A three-helix minibinder against a STAS/SEC14 domain-containing protein

The binder covered a largely hydrophobic surface of the STAS/SEC14 domain-containing protein, where aromatic-rich helices flank a patch of β-strands. Its third helix reached the strands, and the other two lay against the target's helices. All structures and effects on binding described here came from computer models of the complex, not from measurement.

Target sequence: MIQILEQTEGNVIATKAIEKLATSDYNILLPILTNRLGNYNKLRWYFEMENFKGWELKAFWQDAKFDLKHANDFEKIAMVGEKKWQEWMAIFMRPFTNAEIKYFDSEERDTALAWIKS

Starting binder sequence: SVEEKVEKVMEKIWKIAEEADEDDEEEVVRRMQREARKALKELREENGLSSKELRRIGFMVGFVLYSGFPQ

In silico complex, binder last:
């Protein structure tokens, strides 16, 4: 399930993923991204995860147009997680995007929100 | 297929993360990136994908695995 957080404003999209993400969550996120890209050249993404249990890969591949289209539309991505391997994956992503990516653990949520707005 | 190869490389990268020693974080990430670049090179050769498309696939792999590999 994806939640759009109240900190969403301007070119900042703040989201929280809880447990499993499905096609319905993707259908919530995509219009928000498309609408804000109509008003801004680059977006900033705050992505927090809580008890996340992965994507439904089959649903993801059925609608893969989103990821291939929007990967370069971000200038900053704050990734908030709880696990060491999440930090490794955030670092892993750096050569595949022009966005500045930073990892924050869950105790650093306020720091992450301040950074994404700076 | 592109999907099958991407899912295969996700599995390889996840296995590197599972087996990793926390004392070698930079090496762990370099191994993951090396596996991703290797698979992307093969995809380009087999499917004629652009460099831009390959970078987006690499980003997607990282994002999906950040969320955890399904058990």
């Amino acid at each position: 399930m994806i939640q759009i957080l109240e900190q969403t404003e301007g070119n900042v999209i703040a989201t929280k993923a809880i447990e499993k993400l499905a096609t319905s969550d993707y259908n919530i996120l995509l219009p928000i991204l498309t609408n804000r890209l109509g008003n801004y050249n680059k977006l900033r993404w705050y992505f927090e995860m809580e008890n996340f249990k992965g994507w439904e890969l089959k649903a993801f591949w059925q609608d893969a147009k989103f990821d291939l289209k929007h990967a370069n539309d971000f200038e900053k991505i704050a990734m908030v997680g709880e696990k060491k391997w999440q930090e490794w994956m955030a670092i892993f992503m750096r050569p595949f995007t022009n966005a500045e990516i930073k990892y924050f653990d869950s105790e650093e949520r306020d720091t992450a929100l301040a950074w994404i707005k700076s | 297929s592109v999907e099958e190869k991407v899912e295969k490389v996700m599995e390889k990268i996840w296995k590197i993360a599972e087996e990793a020693d926390e004392d070698d974080e930079e090496e762990v990430v370099r191994r993951m990136q090396r596996e991703a670049r290797k698979a992307l090179k093969e995809l380009r050769e087999e499917n004629g994908l652009s460099s831009k498309e390959l970078r987006r696939i690499g980003f997607m792999v990282g994002f999906v695995l950040y969320s955890g590999f399904p058990q």

At each step a script made replacements in the template, the best design so far, and the variant was compared with it. Replacements always refer to the binder.

Step 1. R55→Y/G62→F altered helix 3. R55 had hydrogen-bonded to target N98 and the backbone of P95 and T97, while G62 had only grazed target M89, F92 and M93. The pair was predicted to be strongly deleterious and was dropped. No reliable complex emerged. Lost hydrogen bonds or crowding at the glycine site could each have been responsible.

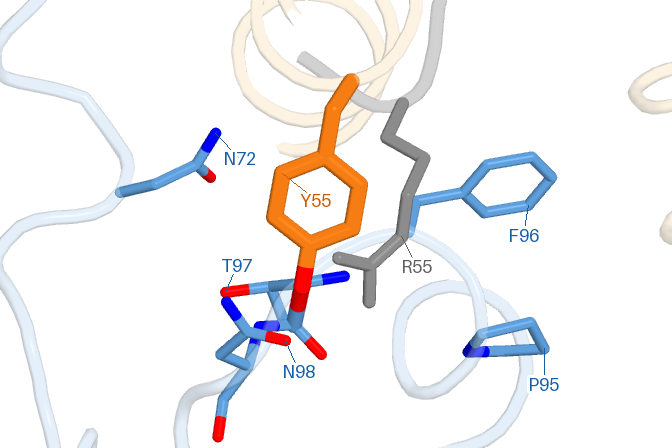
R55→Y near target P95, F96, T97 and N98, with the old side chain gray, the new one orange and target residues blue. In every panel, a dashed line is a polar contact in that particular model; the discussion ignores those that don't recur across predictions.

Step 2. V28→W/M60→Y put large rings on helices 2 and 3, where V28 had rested on target W88 and M60 on target F60 and W61. The variant was predicted to bind much more weakly and was discarded. Its placement was uncertain, possibly because one or both rings did not fit.

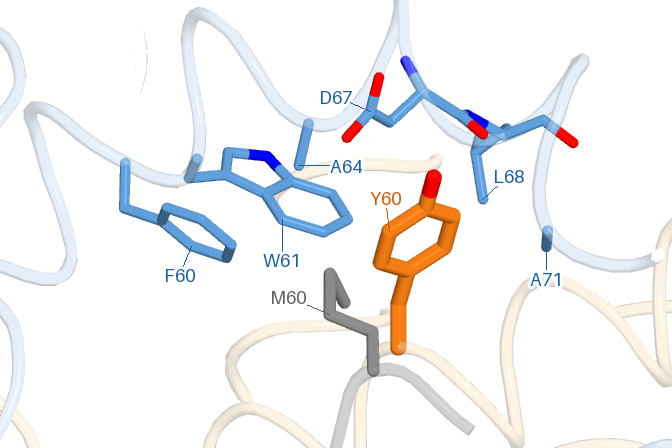
M60→Y among target F60, W61, A64 and L68.

Step 3. V28→L lengthened the side chain facing target W88. The predicted effect was neutral, and the template was unchanged. Leucine kept that contact, and binder Q33 and R37 gained contacts with target I91 and F96. The site apparently accepted either aliphatic residue.

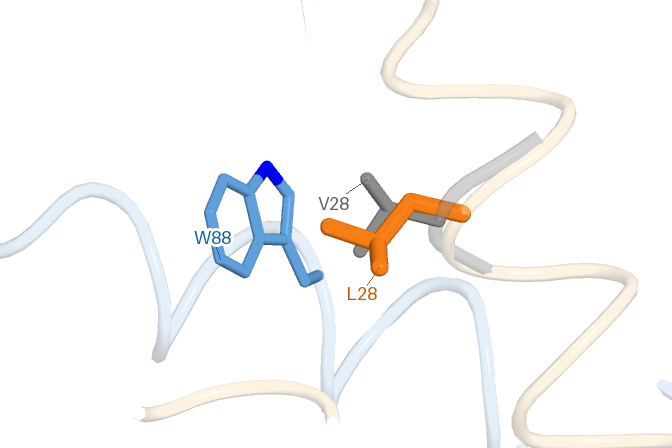
V28→L beside target W88.

Step 4. L65→K placed a charge on helix 3, where leucine had lain against target M89. This single replacement was predicted to be highly deleterious and was rejected. The models gave no dependable binding arrangement, probably because a hydrophobic site offers nothing to compensate a lysine for losing its water.

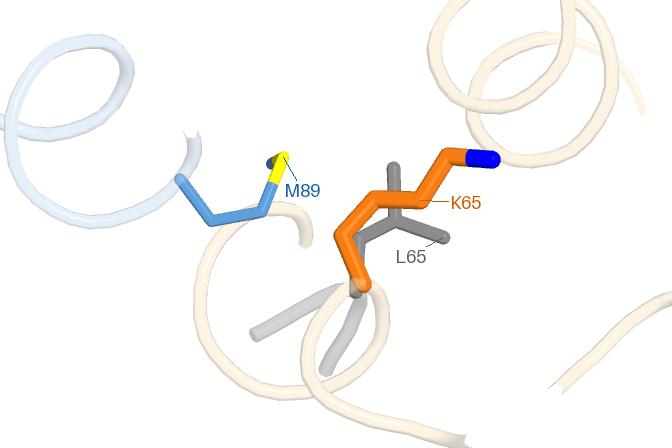
L65→K beside target M89.

Step 5. S67→Q changed the end of helix 3, where serine had touched target F52 and hydrogen-bonded to G54 and W55. The variant was predicted to bind more tightly and became the template. Glutamine gave up those bonds but packed against target M49 as well as F52, while binder M60 reached target A64 and binder P70 reached target W55. The added packing presumably outweighed the lost bonds.

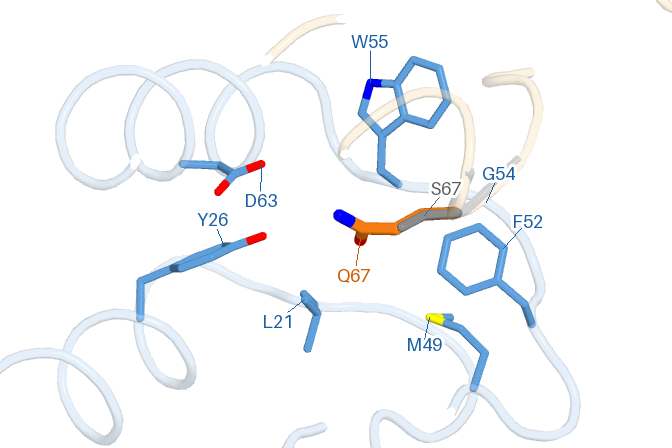
S67→Q with target Y26, M49, F52, G54 and W55.

Step 6. V64→A/F69→P altered helix 3 and the tail beyond it. V64 had contacted target W55 and F60, whereas F69 had only brushed W55. The pair was predicted to be beneficial and was carried forward. Alanine retained the packing, and both new residues formed backbone hydrogen bonds to target W55. A smaller side chain and a stiffer tail may have let the backbone approach, although their contributions were not separated.

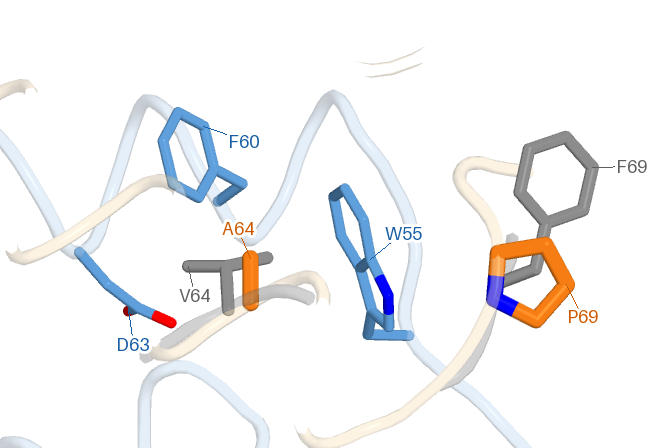
V64→A/F69→P near target W55 and F60.

Step 7. M10→V/F59→M changed hydrophobic residues on helices 1 and 3. M10 had lain against target W55 and F60, and F59 against target I77, M93, F96 and T97. Much weaker binding was predicted, so the template stood. The binder could not be placed with confidence. Valine's shorter reach or the missing ring may have left a gap that hydrophobic character alone could not offset.

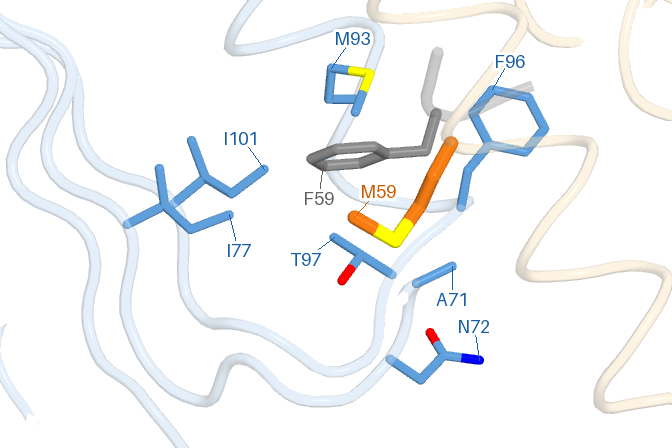
F59→M among target I77, M93, F96 and T97.

Step 8. W14→F/R55→L replaced the helix 1 residue touching target W85 and the arginine bonded to the target's P95–N98 loop. The variant was predicted to bind far more weakly and was set aside. Phenylalanine still met W85, but leucine touched only target F96, and binder E7 lost its hydrogen bond to target W61. Leucine's inability to bond to the loop was a plausible cause, though the smaller ring may also have mattered.

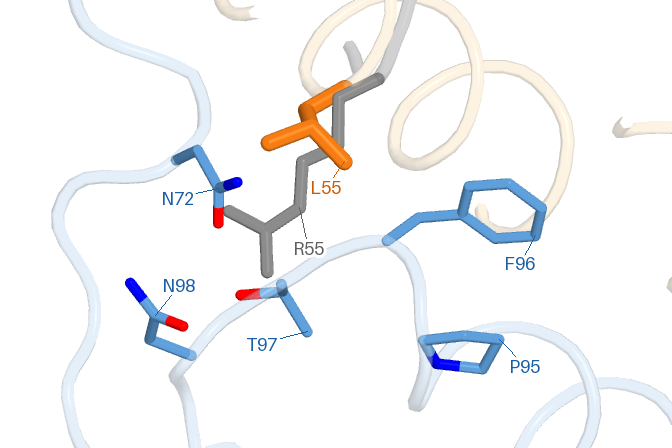
R55→L beside target P95, F96, T97 and N98.

Step 9. M60→F/G62→W added rings to helix 3. M60 had contacted target F60, D67 and L68, and G62 had sat just within reach of target M89, F92 and M93. The prediction was strongly deleterious, and neither replacement was kept. As in steps 1 and 2, no credible complex formed, suggesting limited room at one or both positions.

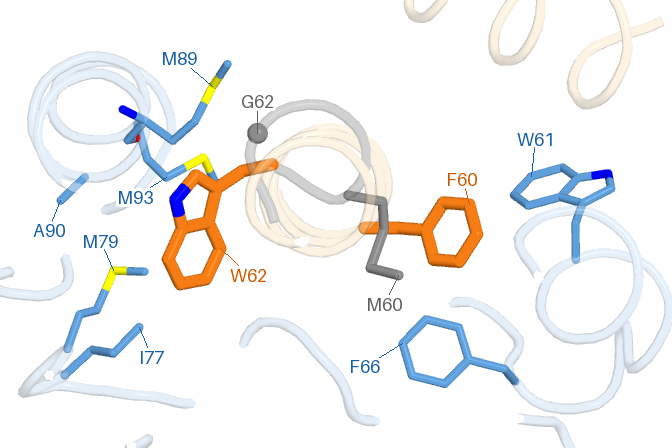
M60→F/G62→W amid target W61, I77, M79, M89 and M93.

Step 10. E22→D shortened an acidic loop residue that had no consistent target contact in the template. It was predicted to be neutral and was not adopted. Aspartate barely reached target W88, as suited a peripheral position. Binder E25 lost its salt bridge to target K84 while other contacts appeared, without net effect.

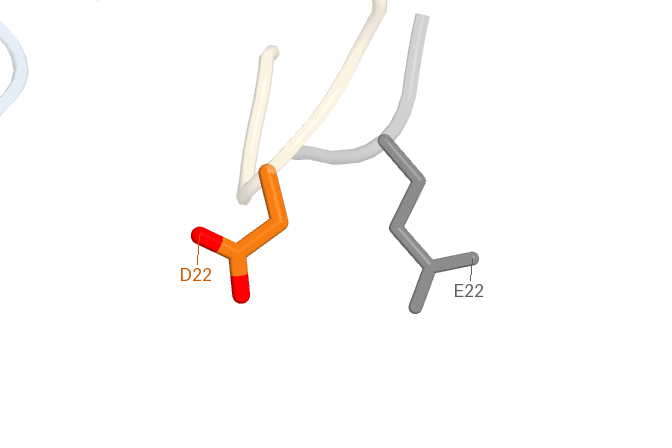
E22→D, with no target residue near enough to be drawn.

Step 11. E3→V/R56→D altered helices 1 and 3. E3 had touched target W61, and R56 had contacted target L68, K69 and A71, with a hydrogen bond to the L68 backbone. Predicted binding was essentially unchanged, and the template was retained. Valine still met W61, while aspartate kept only the packing on L68. Neither original charge appeared essential, unless the two effects cancelled.

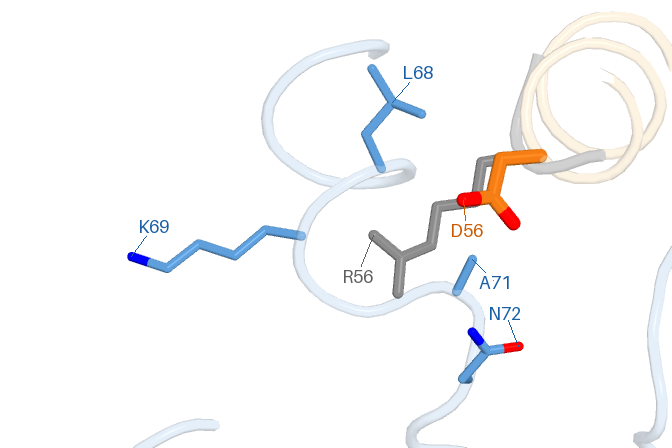
R56→D near target L68, K69 and A71.

Step 12. R55→Y/G58→S replaced the arginine bonded to the target's P95–N98 loop and a helix 3 glycine that had skimmed target F92 and F96. The combination was predicted to be strongly deleterious and was dropped. Tyrosine packed on target N72, F96 and T97 and bonded to the N98 backbone, and serine met F96. However, arginine's bonds were gone, and binder I13 and L40 lost target M89 and F96, respectively, suggesting that the binder had shifted.

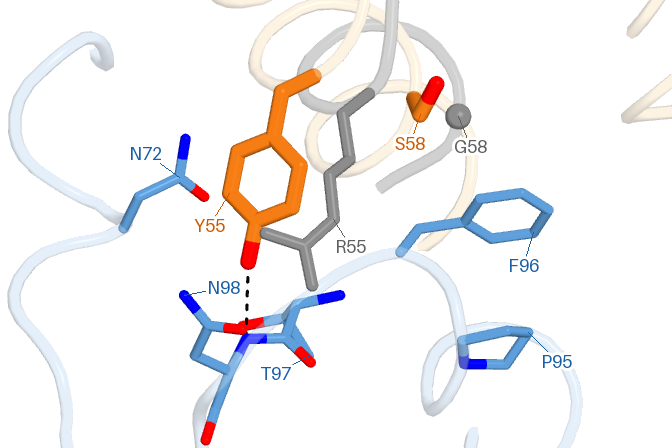
R55→Y/G58→S beside target N72, P95, F96, T97 and N98.

Step 13. A64→L enlarged the residue that had packed on target W55 and F60 and bonded to W55 through its backbone. The variant was predicted to bind much more weakly, so alanine stayed. Leucine kept the packing but lost the hydrogen bond, and binder M10 lost contact with target W55. Together with step 6, this suggested that bulk here held the backbone away from the tryptophan.

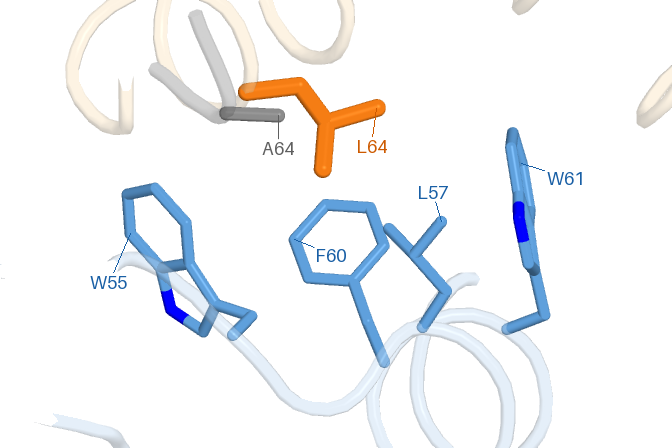
A64→L with target W55, L57, F60 and W61.

Step 14. L65→Q/P69→H introduced polar side chains where L65 had touched target M89 and P69 had made a backbone bond to target W55. Weaker binding was predicted, and the variant was discarded. Glutamine still met M89, but histidine lost the bond and only grazed target F52, G54 and W55. Polarity at position 65 may have been costly, as in step 4, as may the loss of proline's rigidity.

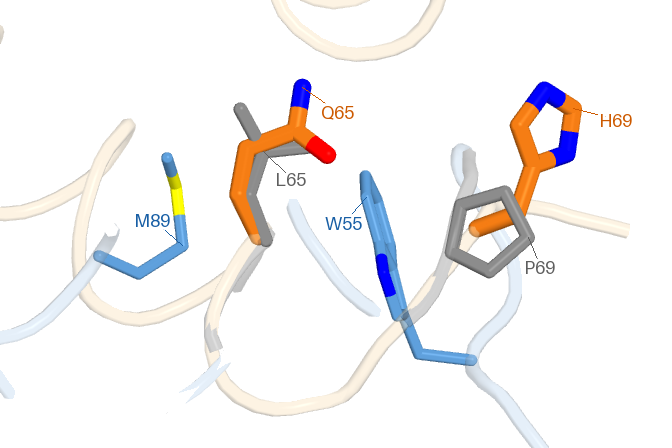
L65→Q/P69→H near target W55 and M89.

Step 15. R55→K/G58→V changed the arginine bonded to the target's P95–N98 loop and the glycine lying lightly against target F92 and F96. The pair was predicted to be deleterious and was not kept. Valine packed on both phenylalanines, but lysine made no hydrogen bonds and hardly reached the loop. Positive charge alone seemed not to substitute for arginine, although valine's bulk could also have interfered.

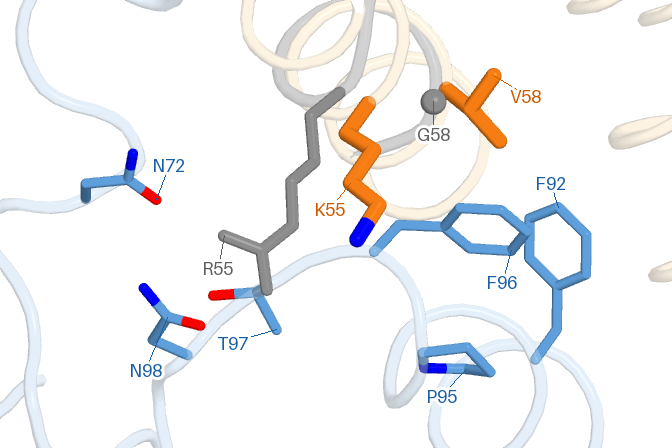
R55→K/G58→V with target F92, P95, F96, T97 and N98.

Step 16. E11→M/Y66→F altered helices 1 and 3. E11 had lacked a stable target contact. Y66 had sat among target F47, M49, M79, Q86, M89 and Y103, hydrogen-bonding to the backbone of V80 and G81. The variant was predicted to bind more tightly and replaced the template. Methionine reached target L57, while phenylalanine lost the bonds to V80 and G81 but added packing on V80 and A90. Either gain in hydrophobic contact could have accounted for the result.

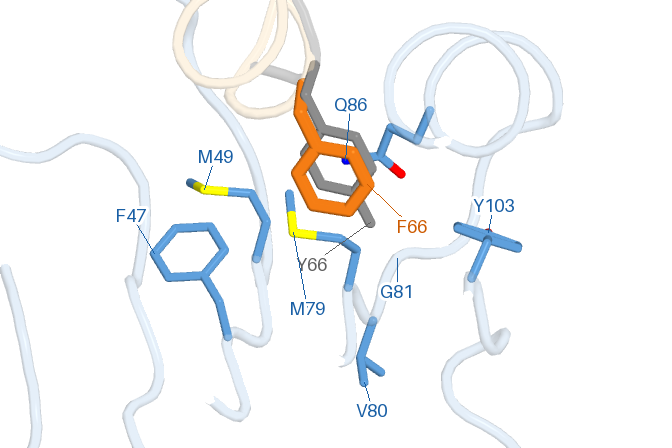
Y66→F among target F47, M49, M79, V80, G81, Q86 and Y103.

Step 17. E7→K/M10→R placed positive charges on helix 1. E7 had touched target L57 and hydrogen-bonded to W61, and M10 had lain against target W55 and F60. The replacements were predicted to weaken binding greatly and were rejected. No trustworthy complex was obtained. Likely causes were lysine's inability to accept the hydrogen bond and the burial of arginine in a hydrophobic site.

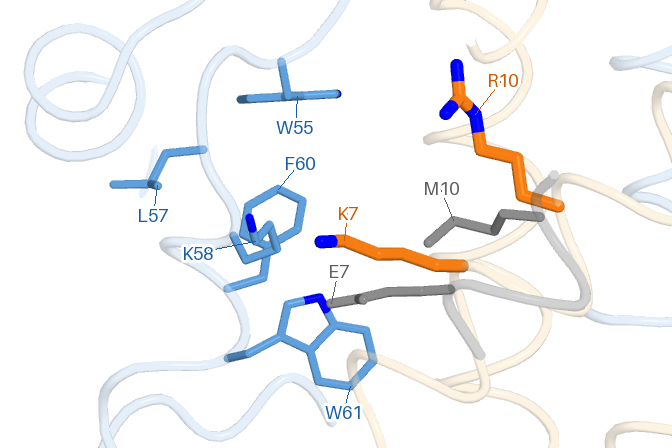
E7→K/M10→R near target W55, L57, F60 and W61.

The best design came from step 16 and carried E11→M/V64→A/Y66→F/S67→Q/F69→P. Its interface was modelled with confidence, and it was predicted to bind much more tightly than the starting design.

Final binder sequence: SVEEKVEKVMMKIWKIAEEADEDDEEEVVRRMQREARKALKELREENGLSSKELRRIGFMVGFALFQGPPQ

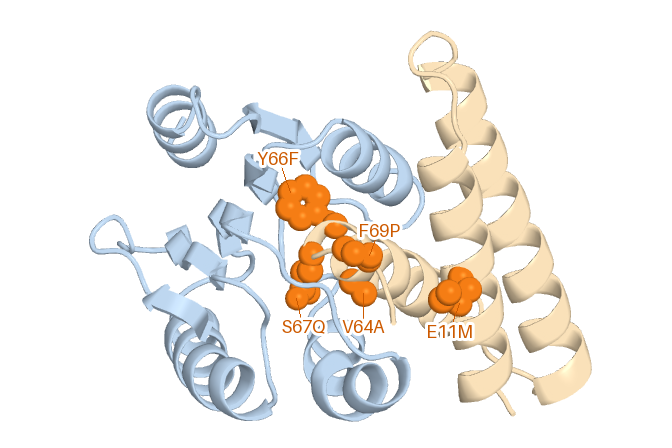
The whole final complex, with the target pale blue, the binder pale orange and side chains that differ from the start as orange spheres.

Overall, the predictions favored a closely fitted hydrophobic face centered on helix 3. Binder F59 lay against target I77 and M93, F63 against target W45 and F47, and F66 in the pocket around target F47, M79 and Y103. Position 65 favored leucine over lysine beside target M89, and position 67 favored glutamine, reaching target M49, over serine. Alanine at 64 and proline at 69 accompanied backbone bonding to target W55. On helix 1, the favored design had methionines at 10 and 11 covering target W55, F60 and L57, while aliphatic residues of helix 2 covered target W88 and F92.

At the edges, the predictions favored keeping binder R55 against the target's P95–N98 loop and binder E7 against target W61. Binder positions 3, 22 and 56 tolerated the changes tried, as did 28 for leucine. The clearest things to avoid were a charge at 65 and a bulky side chain at 64. Variants that enlarged G58 or G62, put a ring at 60, or replaced E7, M10, W14, R55 or F59 were also disfavored, but these changes were only tested in pairs, so their individual costs remained uncertain.